The target is a bacterial protein with a dinitrogenase iron-molybdenum cofactor biosynthesis domain, and its sequence is: MDNGWNNPMKTVLTIWNARIAPVFDVAGQALIVVSENGAALFEESLELNGVSAMAKIARLAEVQADVLICGAISRQALSAANASGIEVHSFISGDIREVLQAWLEGRLGEIAFAMPGCGPKQGGCRRRGRGRGKTEKAVS

The starting design is a 73-residue helical minibinder: SKLKQLAQVFLYLFEQGIPFETFEYIAEEFMEQDPELREKFRKFRRGMKRNFKNGRRFREFIEEFMKELEEED

Predicted complex (target, then binder):
């Protein structure tokens, strides 16, 4: 459905057992949510089972996903999503309904939705590079 | 196999600098998803913790773990 004048956002969340799937690369199911002005318009299931991580990204691109909300994701899959113009919010955890509500309300950056050990930044589980000085492990 | 795929993904995540606490969280989610693999995950977690500080050792651990999974099938 192409309205041309409206730009509803299409967000895909990978799912396992009513939660964000812990690893995108092996996730079998996703929820497509079409939203506008912070309100969900409708939802649709998307099957991702039985295909490679790269094929999963191709399916997201095929359905014209604007945003992916997922758990852990490999560098290769992340790069493919970005190359397809998909904005990725990774290392997200929690109940699908709570995560979706937070996303629609602009609250997905809250620490409650980050996987343990990750910072509050959206888009990954990385600490900003520190120079030298205090020793902080790059992985924490 | 899910465990082999998980191990390969964990190697990629390790190279990205992901904190060990995050690996523990992901492993726990997988144990809840497939309880029959719980013992293998417990061994896997211990091995990851032992080898996490050394990238060469961590890669070798992951490769050995994947090999053991193939032999147990």
């Amino acid at each position: 459905m192409d309205n041309g004048w409206n730009n509803p956002m299409k967000t895909v969340l990978t799912i396992w057992n009513a939660r964000i799937a812990p690893v995108f690369d092996v996730a079998g199911q996703a929820l497509i949510v079409v939203s506008e002005n912070g309100a969900a318009l409708f939802e649709e299931s998307l099957e991702l089972n039985g295909v490679s991580a790269m094929a999963k990204i191709a399916r997201l691109a095929e359905v014209q996903a604007d945003v992916l909300i997922c758990g852990a994701i490999s560098r290769q899959a992340l790069s493919a999503a970005n190359a397809s113009g998909i904005e990725v919010h990774s290392f997200i955890s929690g109940d699908i309904r709570e995560v979706l509500q937070a996303w629609l309300e602009g609250r997905l950056g809250e620490i409650a939705f980050a996987m343990p050990g990750c910072g509050p930044k959206q888009g990954g589980c990385r600490r900003r590079g520190r120079g030298r000085g205090k020793t902080e492990k790059a992985v924490s | 196999s899910k465990l082999k795929q998980l191990a390969q993904v964990f190697l990629y995540l390790f190279e990205q600098g992901i904190p060990f606490e995050t690996f523990e969280y992901i492993a726990e989610e997988f144990m809840e998803q497939d309880p029959e693999l719980r013992e293998k995950f417990r061994k896997f977690r211990r091995g990851m913790k032992r080898n996490f500080k050394n990238g060469r050792r961590f890669r070798e651990f992951i490769e050995e773990f994947m090999k053991e999974l193939e032999e147990e099938d």

The site consists mostly of loops. Target V23, A72, F91 and M115 form a nonpolar patch, bordered by W16, R19, D25 and R75, and the binder lays its first two helices and their connecting loop across it. All structures and changes in binding described here come from computation, not experiment. Each variant is made from the template, the best design so far, and compared with it.

In Q5E/Q16G, both edits remove a helix 1 glutamine. Q5 rests on target V26, while Q16 lies against target R75 and hydrogen-bonds to the backbone of I73. The resulting binder is predicted to be about as tight as the template, which is retained. E5 and G16 only graze the target, suggesting that neither original contact is essential.

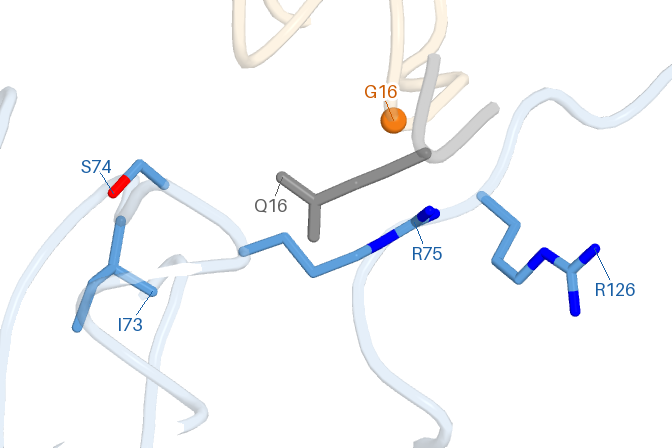
Q16G near target I73, S74 and R75, with the old side chain in gray, the new one in orange and target residues in blue. The close-ups each come from a single predicted structure, whose polar contacts are dashed; the text follows the consensus of the predictions, so the two can differ.

L13F/Q33L replaces a leucine touching target A72 and F91 and a glutamine touching target W16. Its predicted affinity is higher, and it becomes the template. F13 leaves target F91 but reaches V23, A72, I73 and S74, while L33 meets W16, N17 and P22. Binder G17 also gains a backbone hydrogen bond with target R127. Broader nonpolar contact probably helps, though neither edit is isolated.

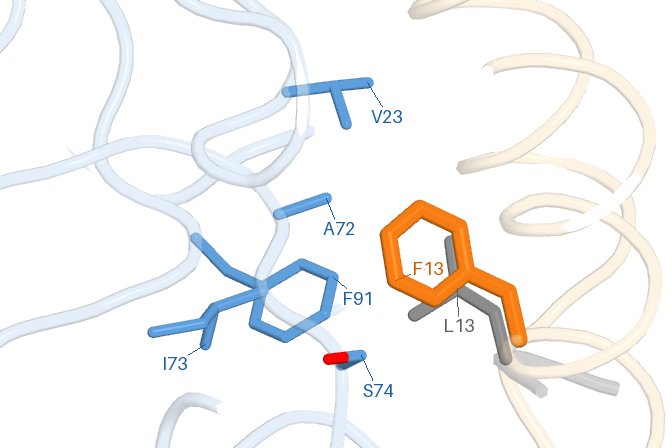
L13F among target V23, A72, I73, S74 and F91.

Q16G/F41L removes Q16, now hydrogen-bonded to the backbone of target I73 and R75, and changes a helix 3 residue with no lasting target contact. Set against the template, it is a weaker binder in the model. G16 makes neither bond, and binder G17 loses its bond to target R127. These losses may explain the result, although L41, still away from the target, could disturb the binder's fold.

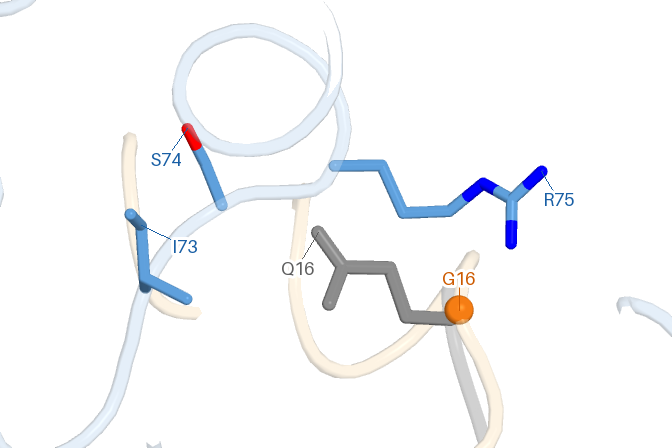
Q16G beside target I73, S74 and R75.

Y12D/Q16G pairs the same glutamine removal with replacement of a tyrosine that brushes target S74 and Q76. It is predicted to bind about as tightly as the template and is not adopted. D12 forms a salt bridge with target R75 and a hydrogen bond to its backbone, plausibly offsetting the bonds lost with Q16.

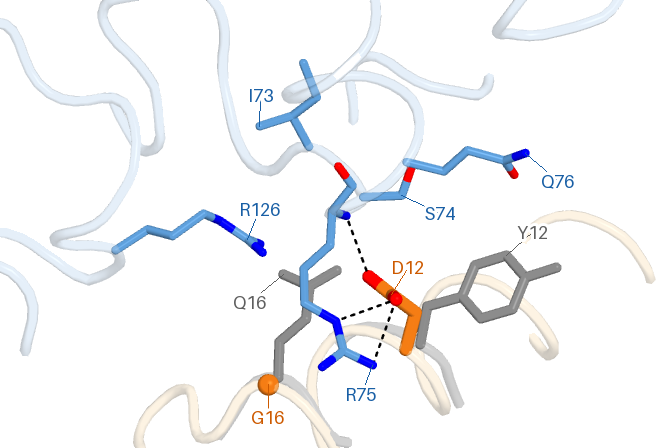
Y12D and Q16G near target I73, S74, R75 and Q76.

Q16R/P19D changes that glutamine along with the loop proline lying against target G117, C125, R126 and R127. The prediction is a large loss in affinity. No reliable bound arrangement emerges, so there are no new contacts to interpret. Repulsion from target R75 and the loss of proline's hold on the loop are both possible causes.

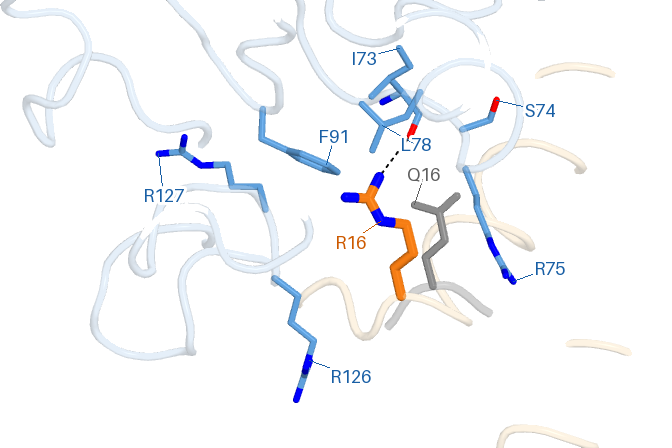
Q16R with target I73, R75, R126 and R127.

Q5E/Y12D/F14Y alters three residues in marginal contact with target V26, S74 and Q76, and R127, respectively. It is a stronger predicted binder and becomes the template. E5 remains marginal and Y14 makes no stable contact, but D12 and binder E15 both form salt bridges with target R75. Q16 keeps its bond to target I73 while losing that to R75. Two acids around one arginine offer the likeliest explanation, although the edits arrive together.

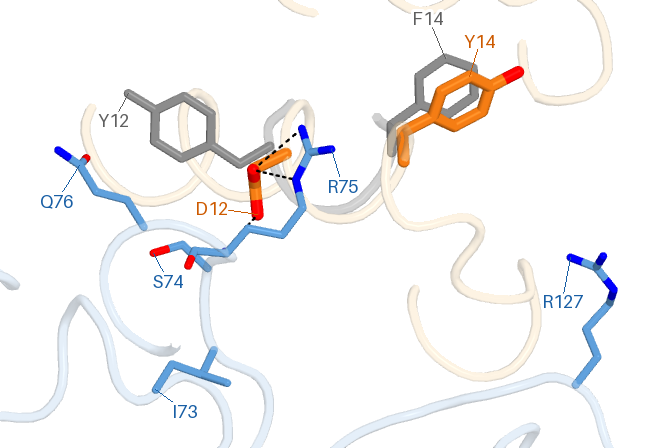
Y12D and F14Y near target S74, R75, Q76 and R127.

E15K/Q16Y/E21R replaces the E15 bridge to target R75, the Q16 bond to target I73, and a glutamate lying on target P116 and G117. Its modelled binding roughly matches that of the template, which stands. K15 disengages, R21 keeps the old contacts, and Y16 rests on target R75. New backbone hydrogen bonds from binder positions 16 to 18 to target R126 and R127 may compensate for the losses.

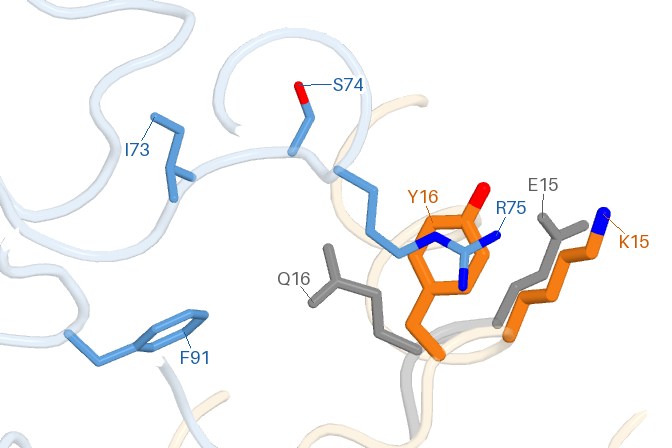
Q16Y and E15K near target I73, S74 and R75.

K2F/L33R changes a lysine skimming target V26 and a leucine resting on target W16. No appreciable change in affinity is predicted, and the template stays. F2 settles onto target V26, and R33 still meets W16, perhaps because arginine's long chain can cover an aromatic ring much as leucine does.

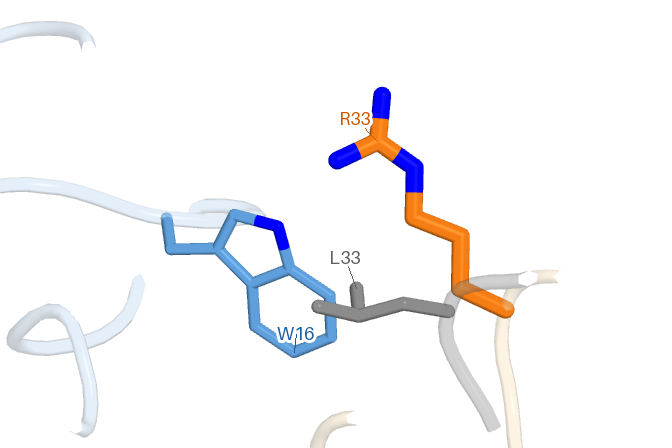
L33R against target W16.

E15L/I26A/L33A removes the E15 bridge, shortens an isoleucine touching target V23 and M115, and trims the leucine on target W16. The variant is a weaker predicted binder. A33 still touches target W16, but L15 only brushes R75, and A26 loses both its partners. Since the bridge has already been lost once without net cost, the gap at binder position 26 is a reasonable suspect.

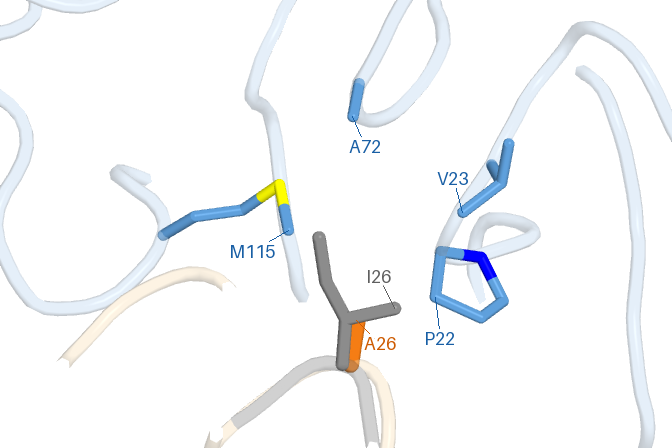
I26A among target P22, V23, A72 and M115.

E5N/L6A changes a glutamate at the fringe of target V26 and a leucine seated on target V23. The model makes it a looser binder than the template. N5 gains contact with target V26, whereas A6 no longer reaches V23. The loss of leucine's nonpolar bulk probably outweighs that gain.

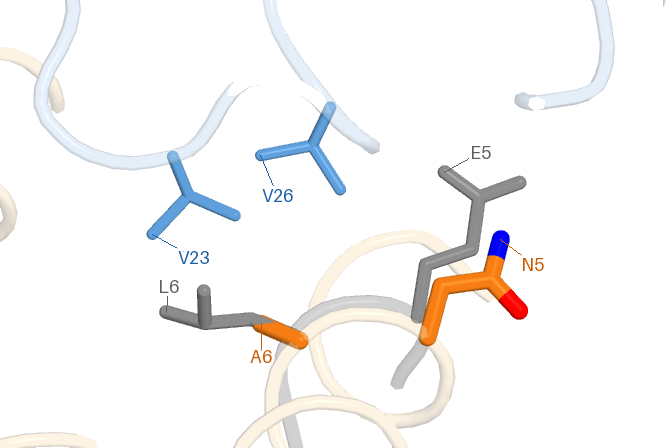
L6A and E5N beside target V23 and V26.

Q16F/I26V/E29Q alters the glutamine bonded to target I73, the isoleucine on target V23 and M115, and a glutamate bridged to target R19. Predicted affinity falls. F16 touches target R75 and R126, V26 of the binder hardly reaches its neighbors, and Q29 cannot form the bridge. Binder Y25 also loses its hydrogen bond to target R19. Position 16 has tolerated an aromatic ring, so the helix 2 edits seem the likelier cause.

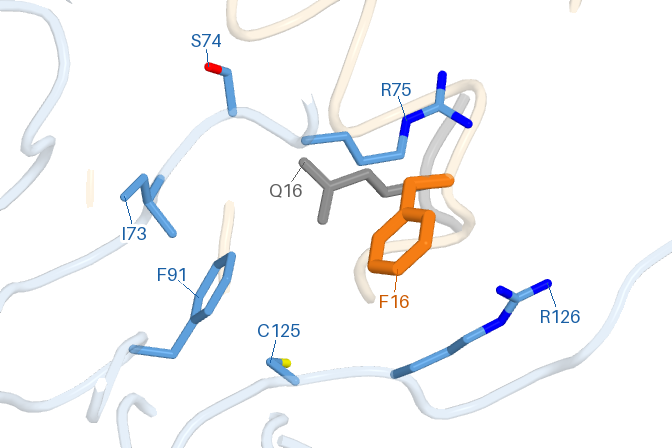
Q16F near target I73, R75 and R126.

K2R/F13R/E21I changes the peripheral lysine near target V26, the phenylalanine on target V23, A72 and I73, and the glutamate on target P116 and G117. It is a far weaker binder by prediction. R2 has no lasting contact, I21 keeps only target P116, and R13 shifts to target S74, R75 and F91. The E15 bridge and Q16 bond both disappear. A positive charge drawn out of the nonpolar patch and set beside target R75 probably does most of the damage.

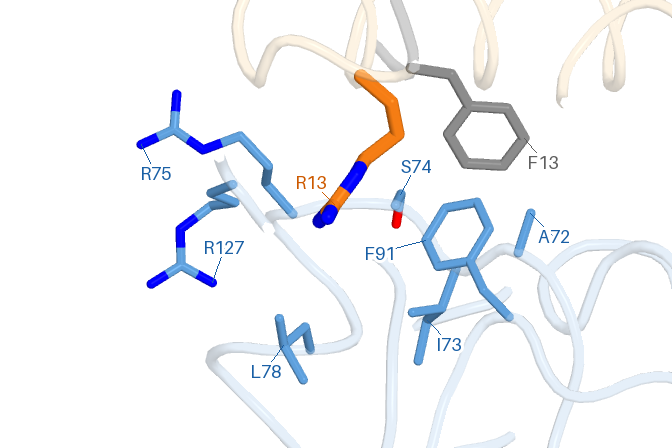
F13R among target A72, I73, S74, R75 and F91.

V9R/L33F replaces a valine touching target D25 and the leucine on target W16. The resulting binder is expected to be about as tight as the template and is not kept. R9 forms a salt bridge with target D25, and F33 spreads over W16, N17 and R19. The contacts do not explain why these additions bring no clear benefit.

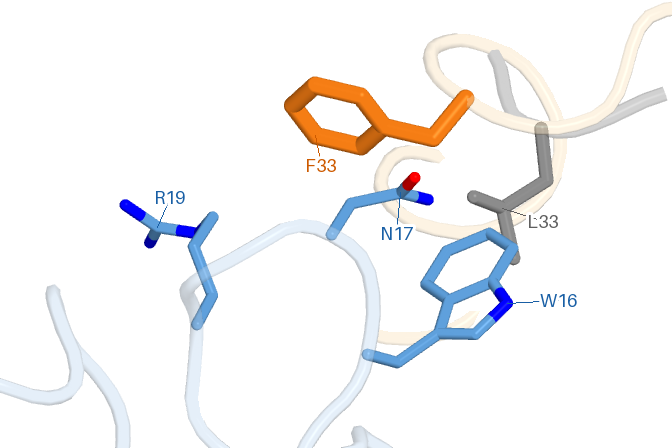
L33F beside target W16, N17 and R19.

E21K/D34M reverses the charge beside target P116 and G117 and replaces a loop aspartate that has no stable target contact. Predicted affinity rises, and this variant becomes the template. K21 keeps the same neighbors, while M34 and binder F30 both gain contact with target W16. Fuller burial of that tryptophan is a plausible reason, though a contribution from the charge changes cannot be excluded.

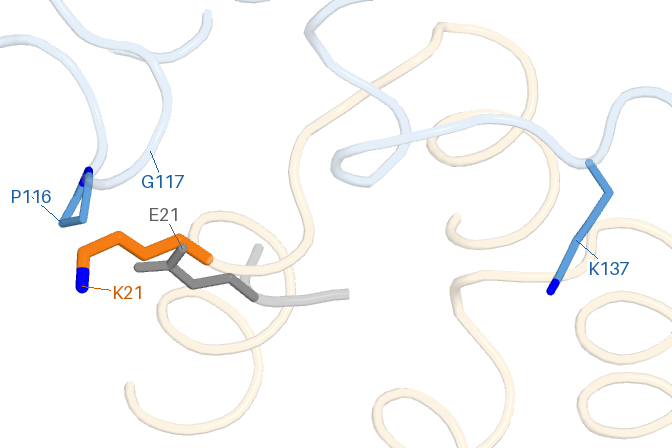
E21K with target P116, G117 and K137.

Q8K/Q16G changes a glutamine that stays clear of the target and the one bonded to target I73. It is an approximately equivalent binder in the model, leaving the template unchanged. K8 makes no lasting contact, and G16 only skims target R75 and R127. The Q16 side chain again appears dispensable when D12 is present.

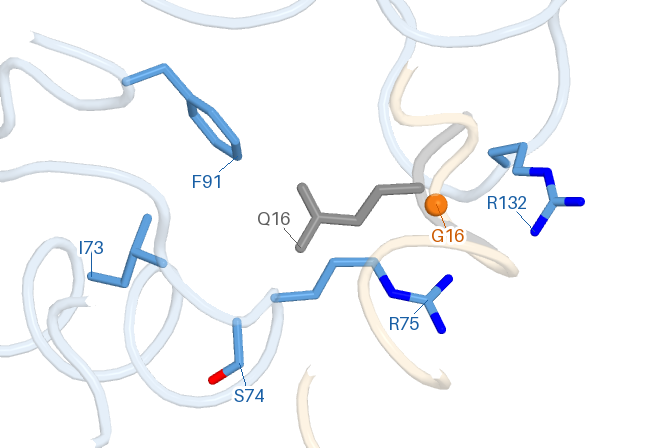
Q16G near target I73, S74 and R75.

E29D/F30M shortens the acid bridged to target R19 and replaces a phenylalanine spanning target W16, P22, V23 and V26. The predicted result is a looser binder. D29 keeps the bridge and binder E32 adds another, but M30 touches only target P22. The lost aromatic coverage probably matters, though the shorter acid may share the blame.

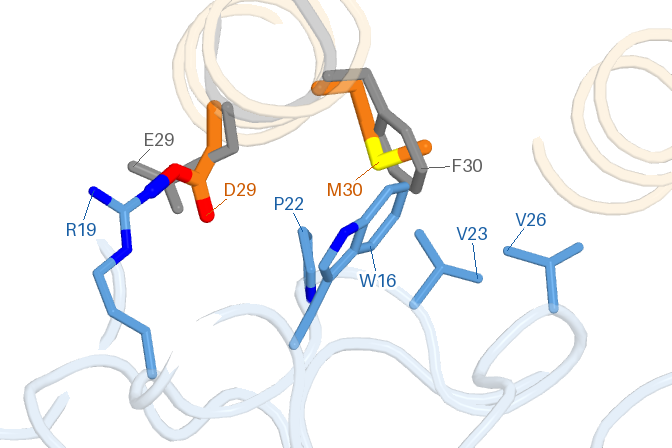
F30M and E29D among target W16, R19, P22, V23 and V26.

G17M/E29D combines the same shortening with replacement of a loop glycine that grazes target R127. The model gives a loss in affinity. D29 again keeps its contacts with target R19 and P22, and M17 only brushes target G124, so the contacts offer little explanation. The turn may need glycine's flexibility, or aspartate may suit the helix less well than glutamate.

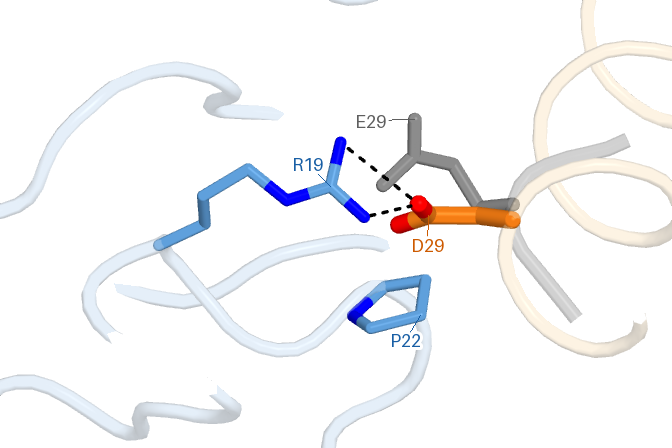
E29D beside target R19 and P22.

The best design is therefore the E21K/D34M variant, which carries Q5E/Y12D/L13F/F14Y/E21K/Q33L/D34M relative to the start and is predicted to bind far more strongly, with a confidently modelled interface: SKLKELAQVFLDFYEQGIPFKTFEYIAEEFMELMPELREKFRKFRRGMKRNFKNGRRFREFIEEFMKELEEED

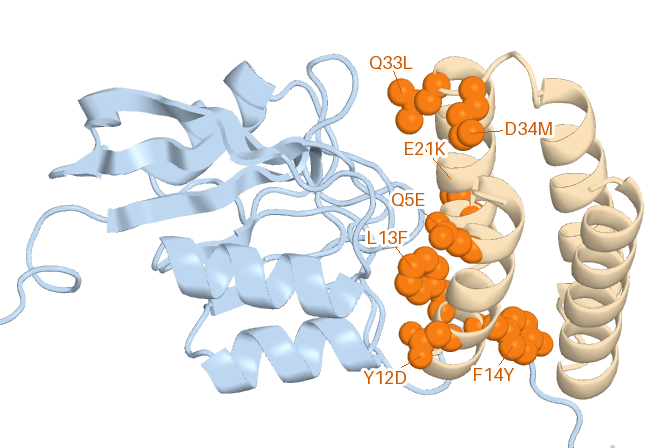
The final complex, with the target in pale blue, the binder in pale orange and side chains that differ from the start as orange spheres.

The predictions favor a binder that covers the patch around target V23 with bulky nonpolar side chains, supplied by L6, F13, I26 and F30, and that shields target W16 with residues such as L33 and M34. They also favor acids facing the target's arginines, with D12 and E15 at R75 and E29 at R19. Binder T22 and Y25, never edited, add hydrogen bonds to the target's P116 backbone and R19. Positions 2, 8 and 33 tolerate some variation, as does 16 in several backgrounds. Because the edits come in groups, the cautions are inferences: avoid a positive charge at 13, smaller side chains at 6, 26 and 30, a shorter or neutral replacement for E29, and changes to the binder's G17 and P19 in the connecting loop.